Designing a minibinder for a tick synaptobrevin-like protein

The target is a putative synaptobrevin/VAMP-like protein from Ixodes ricinus.

Target sequence: MGPIEYVAVARGTVVLVSHQETGAHFDYLVEDVLRDIPTGAEFKTTRPRGGFTFHLLVGGDLVFVCATSPDASLHVAFQCLAQVKERFLLGSLPVRAQVAEQHELDRDFGSVAAEIMSRCNEGQSKES

Starting minibinder: MRLSRTVRNGDYDISLAVWNNPDNPRQLIAAAEIRDADGRLQRYLEALLPKDPGETPEEQAERILDGLEAAAAAPSLEEMVAGFYAVVAEASR

All structures and binding outcomes here come from computer predictions, not from experiments.

The first variant is Q42M. In the parent, meaning the best design so far, Gln42 sits on the binder's fourth strand and only grazes the target's Thr46 and Pro48. Predicted affinity is essentially unchanged. Methionine brushes the same residues plus Arg47, probably too lightly for its hydrophobic side chain to matter. The starting design remains the parent.

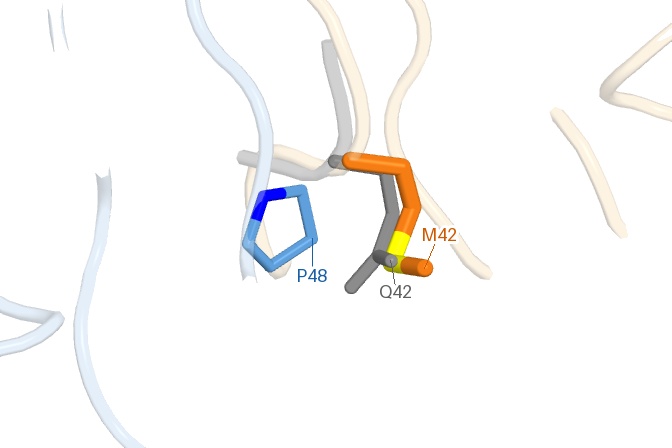
Q42M beside the target's Pro48, with the old side chain in gray, the new one in orange and the target in blue. These views use one predicted model apiece and draw its polar contacts as dashes; a bond that most other predictions lack is treated as absent in the text.

Y44T shrinks a tyrosine on the same strand. Tyr44 rests against the target's Thr46 and Leu74, while its backbone hydrogen bonds to Thr45 and Thr46. The variant is predicted to bind about as well as the parent. Threonine gives up the packing but keeps the backbone bonds and adds a hydrogen bond to Thr46, which may compensate. Tyrosine stays.

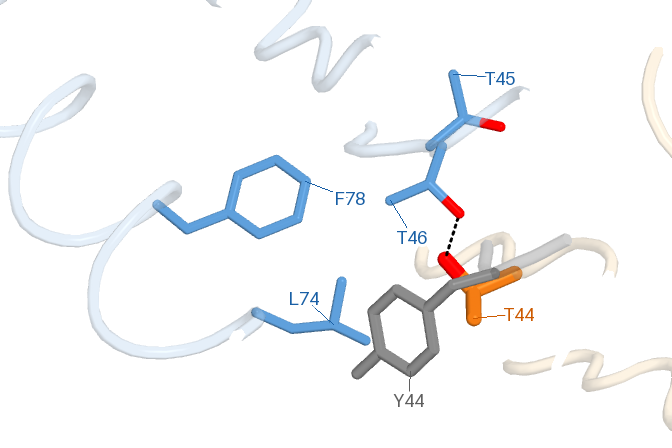
Y44T with the target's Thr45, Thr46, Leu74 and Phe78.

E46V replaces a strand glutamate that engages the target's Lys44 through a backbone hydrogen bond, side-chain packing and a salt bridge. Predicted affinity decreases sharply. No reliable binding position emerges, so there are no new contacts to read, but valine cannot offer the lysine an opposite charge.

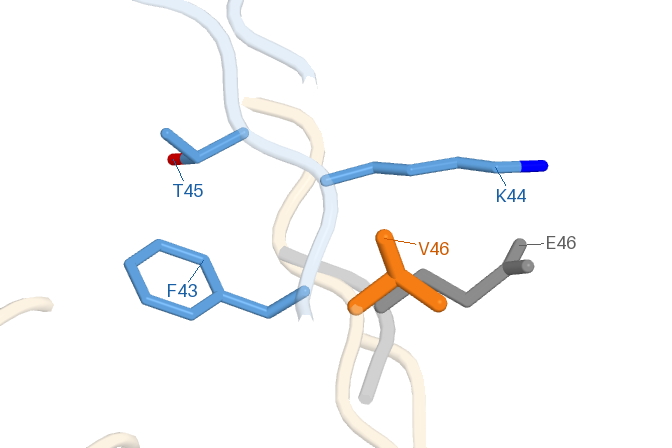
E46V laid onto the parent's pose, with the target's Phe43, Lys44 and Thr45.

One position back, L45Q puts a polar amide in place of a leucine that leans on the target's Phe43. This is predicted to destabilize the complex severely. Glutamine loses the ring and only skims Lys44 and Thr45, suggesting that this spot needs a hydrophobic side chain.

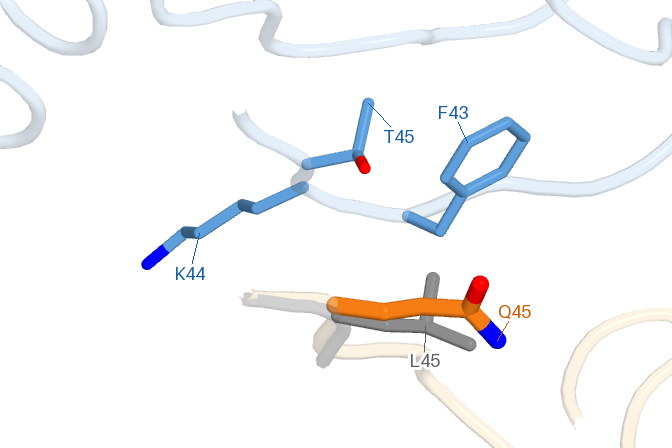
L45Q with the target's Phe43, Lys44 and Thr45.

E46G removes the side chain that pairs with the target's Lys44. The variant is predicted to bind far worse, and its placement is uncertain. Besides lacking a charge, glycine makes the backbone more flexible, which could loosen the strand.

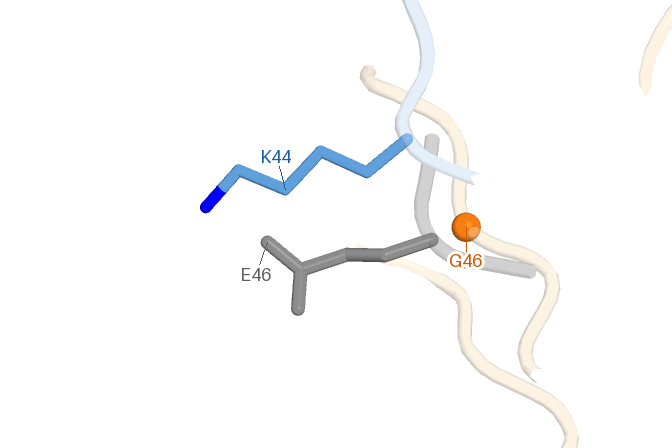
E46G laid onto the parent's pose, beside the target's Lys44.

With L45P, the leucine against the target's Phe43 becomes proline. The result is far inferior by the score, with no trustworthy arrangement of the two proteins. Proline lacks a backbone NH and fits poorly within a strand, so it probably distorts the binding edge as well as removing leucine's reach.

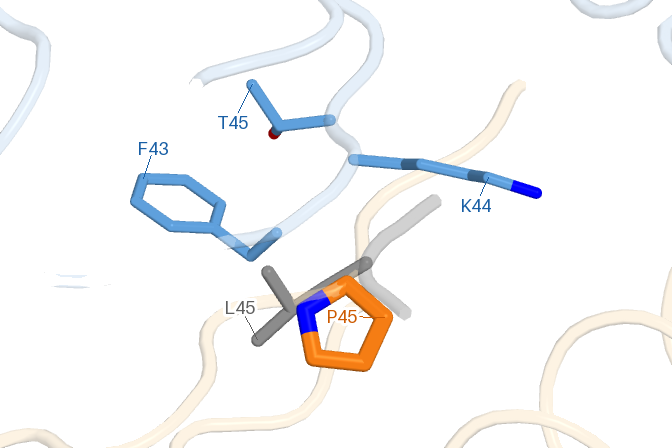
L45P with the target's Phe43, Lys44 and Thr45.

E46P brings proline to the position whose backbone and side chain both meet the target's Lys44. It is predicted to diminish binding. The binder settles into a different pose, with Pro46 against the target's Pro94 and Val95. Proline likely disrupts the original strand pairing, so the smaller penalty than with valine or glycine is no sign of a better fit at Lys44.

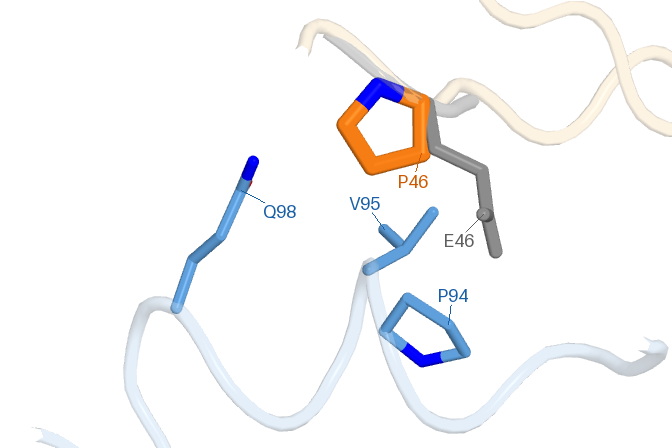
E46P with the parent laid onto the new pose, near the target's Pro94, Val95 and Gln98.

E46D keeps the negative charge facing the target's Lys44 but shortens the side chain by one carbon. Predicted affinity decreases. Aspartate preserves the backbone bond and the packing, yet makes no salt bridge, apparently for lack of reach. New contacts from the binder's Ala47 to the target's Phe43, and from Ser92 to the target's Ala41, do not make up the difference.

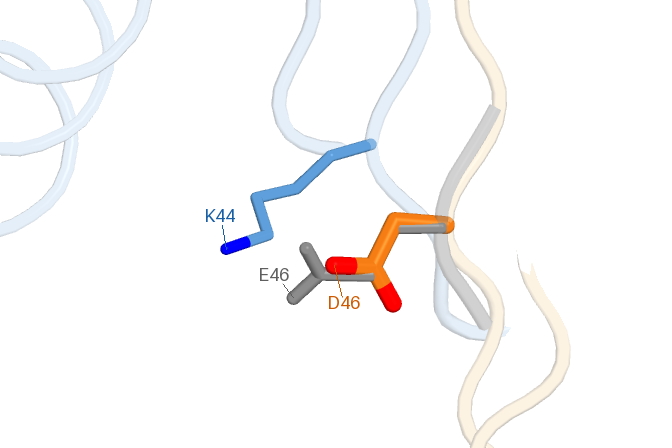
E46D beside the target's Lys44.

Y85R moves to the binder's second helix, where Tyr85 lies against the target's Pro38 and Phe43 and hydrogen bonds to Thr45. The variant is predicted to bind worse. Arginine trades all of this for a hydrogen bond to the backbone of the target's Asp36. A flexible, charged chain seems a poor substitute for a flat ring on this largely nonpolar patch.

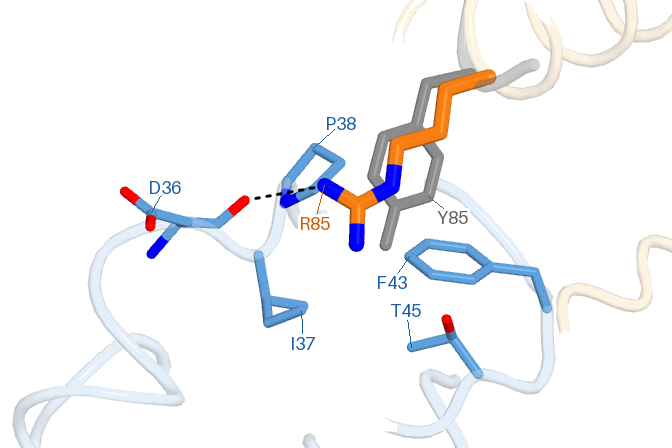
Y85R with the target's Asp36, Ile37, Pro38, Phe43 and Thr45.

E46A trims the partner of the target's Lys44 to a methyl group. The complex is predicted to be much less stable, and no dependable pose is found. Alanine has neither glycine's flexibility nor proline's constraints, so the glutamate side chain itself appears to matter. The parent is still the starting design.

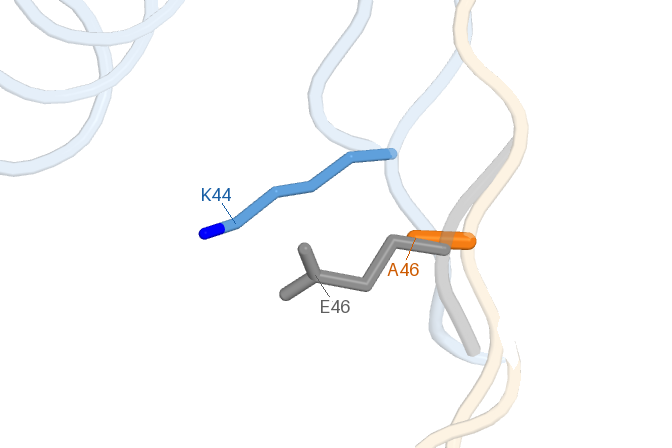
E46A laid onto the parent's pose, beside the target's Lys44.

Y44Q exchanges the ring on the target's Thr46 and Leu74 for a flexible amide. By the score, it is level with the parent and is not kept. Glutamine retains backbone bonds to Thr45 and Thr46 and packs against both, although the binder's Leu41 leaves Leu74 and Tyr85 loses its hydrogen bond. As with threonine, preserved backbone pairing may explain the tolerance.

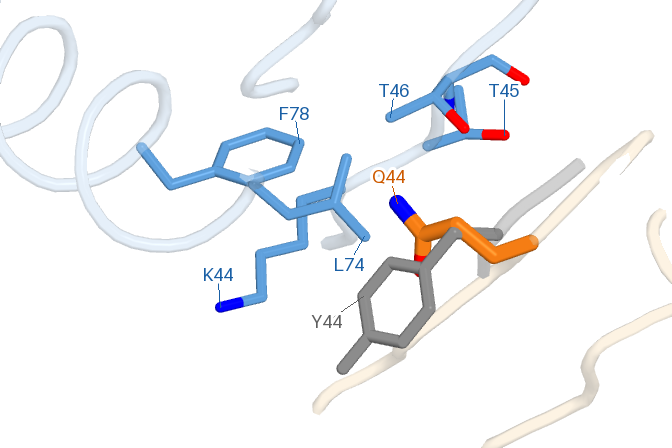
Y44Q with the target's Lys44, Thr45, Thr46, Leu74 and Phe78.

A47V enlarges a strand alanine that makes only glancing contact with the target's Glu42 and Phe43. Predicted binding hardly moves. Valine does pack on Phe43, so there seems to be room for a little more hydrophobic bulk, but it earns no clear benefit and alanine stays.

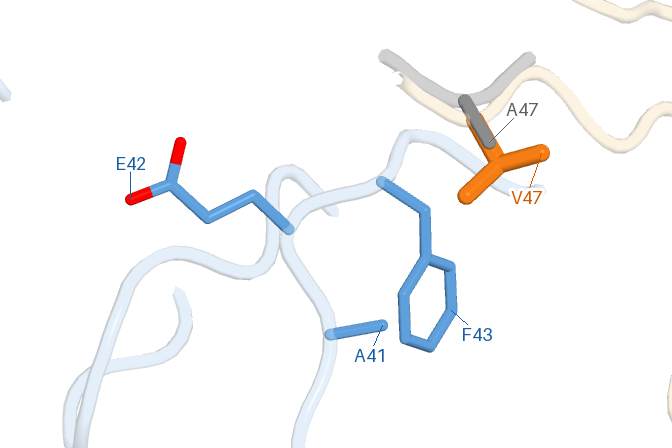
A47V with the target's Ala41, Glu42 and Phe43.

Y44W puts a larger aromatic group where tyrosine meets the target's Thr46 and Leu74. It is predicted to boost binding. Tryptophan keeps the backbone pairing and spreads across Lys44, Thr45, Thr46, Leu74 and Phe78, reaching from the target's strand to its helix. That broader coverage likely outweighs the loss of the binder's Glu46 packing and Tyr85 hydrogen bond. Smaller residues get by here, but tryptophan appears to use surface they leave open. This variant becomes the parent.

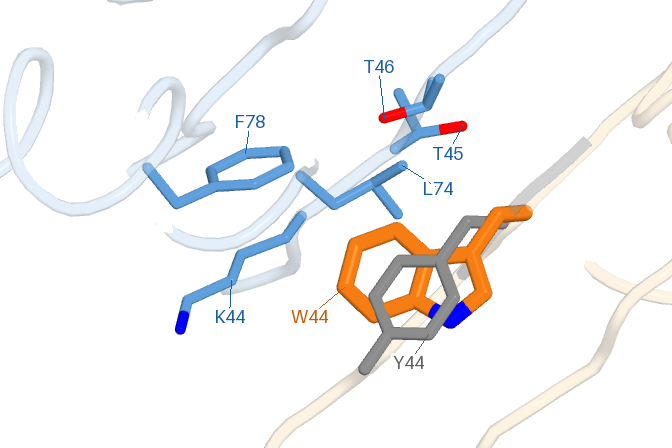
Y44W with the target's Lys44, Thr45, Thr46, Leu74 and Phe78.

V88I adds a carbon to a valine in the binder's second helix that just reaches the target's Ala41. Predicted affinity stays about the same, and the change is dropped. Isoleucine is no more engaged than valine. Elsewhere, the binder's Leu45 shifts from the target's Phe43 to Thr45 and Glu46 loses its salt bridge, so neither contact looks indispensable in this parent.

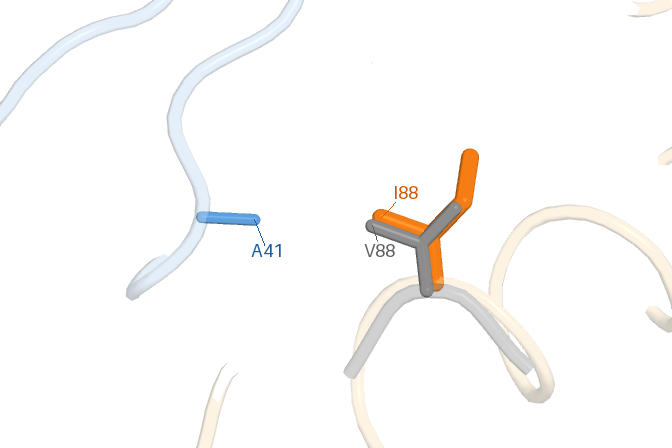
V88I beside the target's Ala41.

A47D introduces a negative charge where alanine lightly meets the target's Glu42 and Phe43. The variant is predicted to bind much worse, with no convincing pose. Since valine is tolerated, size is an unlikely cause. A carboxylate next to an aromatic ring and another acid is more plausible, as is aspartate's poor fit in strands.

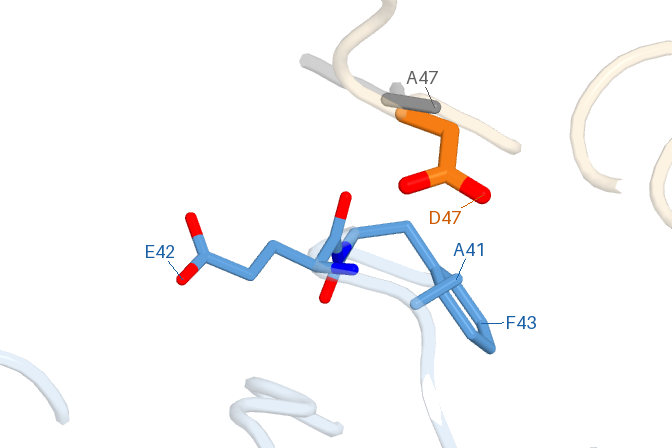
A47D laid onto the parent's pose, with the target's Ala41, Glu42 and Phe43.

A31M lengthens a residue on the binder's third strand that has no consistent contact with the target. Predicted affinity increases. Methionine makes no lasting contact either, so the interface does not explain the gain, though better packing within the binder is one possibility. The new parent carries Y44W/A31M.

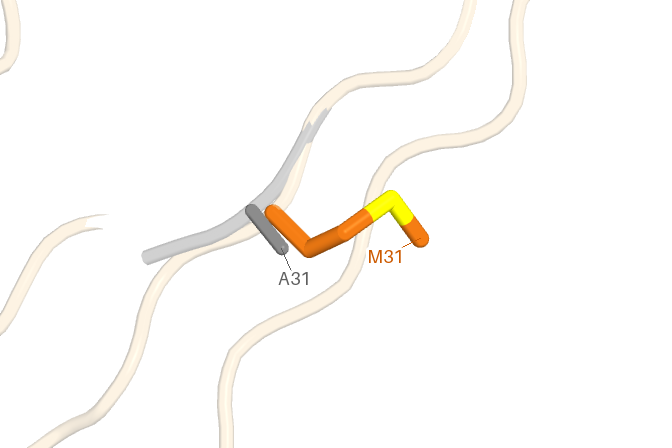
A31M, with no target residue close enough to be drawn.

R43L swaps out an arginine on the fourth strand that lies against the target's Arg47, putting two positive charges close together. The change is predicted to stabilize the complex and is kept. Leucine holds on to the packing, probably while relieving the repulsion. The binder's Gln42 and Leu48 gain backbone hydrogen bonds to the target's Arg47 and Glu42, respectively, extending the strand pairing at both ends. The binder's Leu41 regains Leu74 on the target, while the Glu46 salt bridge is lost.

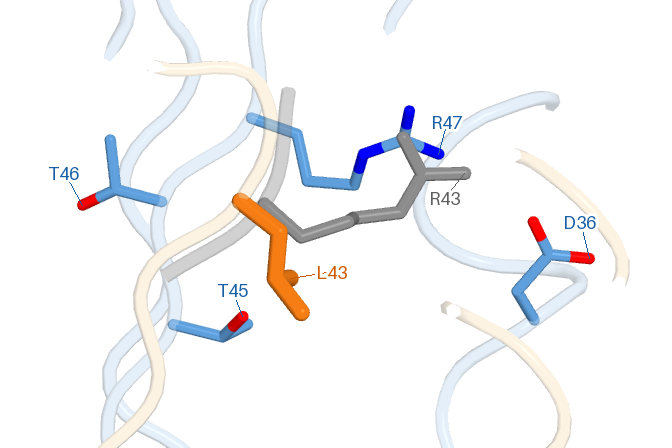
R43L with the target's Asp36, Thr45, Thr46 and Arg47.

The best design overall is A31M/R43L/Y44W. It is predicted to bind far better than the starting design, with a confidently modelled interface.

Final minibinder: MRLSRTVRNGDYDISLAVWNNPDNPRQLIAMAEIRDADGRLQLWLEALLPKDPGETPEEQAERILDGLEAAAAAPSLEEMVAGFYAVVAEASR

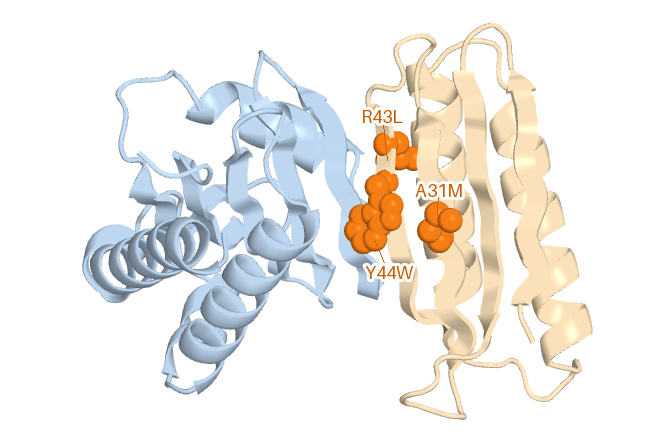
The final complex, with the target in pale blue, the binder in pale orange and the changed side chains as orange spheres.

For this target, the predictions favor a binder strand that pairs with the backbone from the target's Glu42 to Arg47, using binder positions 42, 44, 46 and 48. Along that strand they favor tryptophan at 44 to reach the target's Leu74 and Phe78, an uncharged leucine at 43 against Arg47, a hydrophobic leucine at 45, and a small nonpolar residue at 47 beside Phe43. Glutamate beats every alternative tried at 46, opposite the target's Lys44, although the absence of its salt bridge in the final model suggests that bond is not the whole reason.

The binder's second helix completes the modelled interface. Tyr85 covers the target's Asp36 to Pro38, Phe43 and Thr45, and an aromatic ring appears to suit that spot. Glu78, never varied, forms salt bridges with the target's Arg47 and Arg49, despite lying near its Asp36. Away from the interface, methionine is favored at binder position 31 for reasons that remain unclear.

The predictions argue against proline in the pairing strand, glutamine at 45, shorter or uncharged residues at 46, aspartate at 47, arginine at 85, and a positive charge at 43 next to the target's Arg47.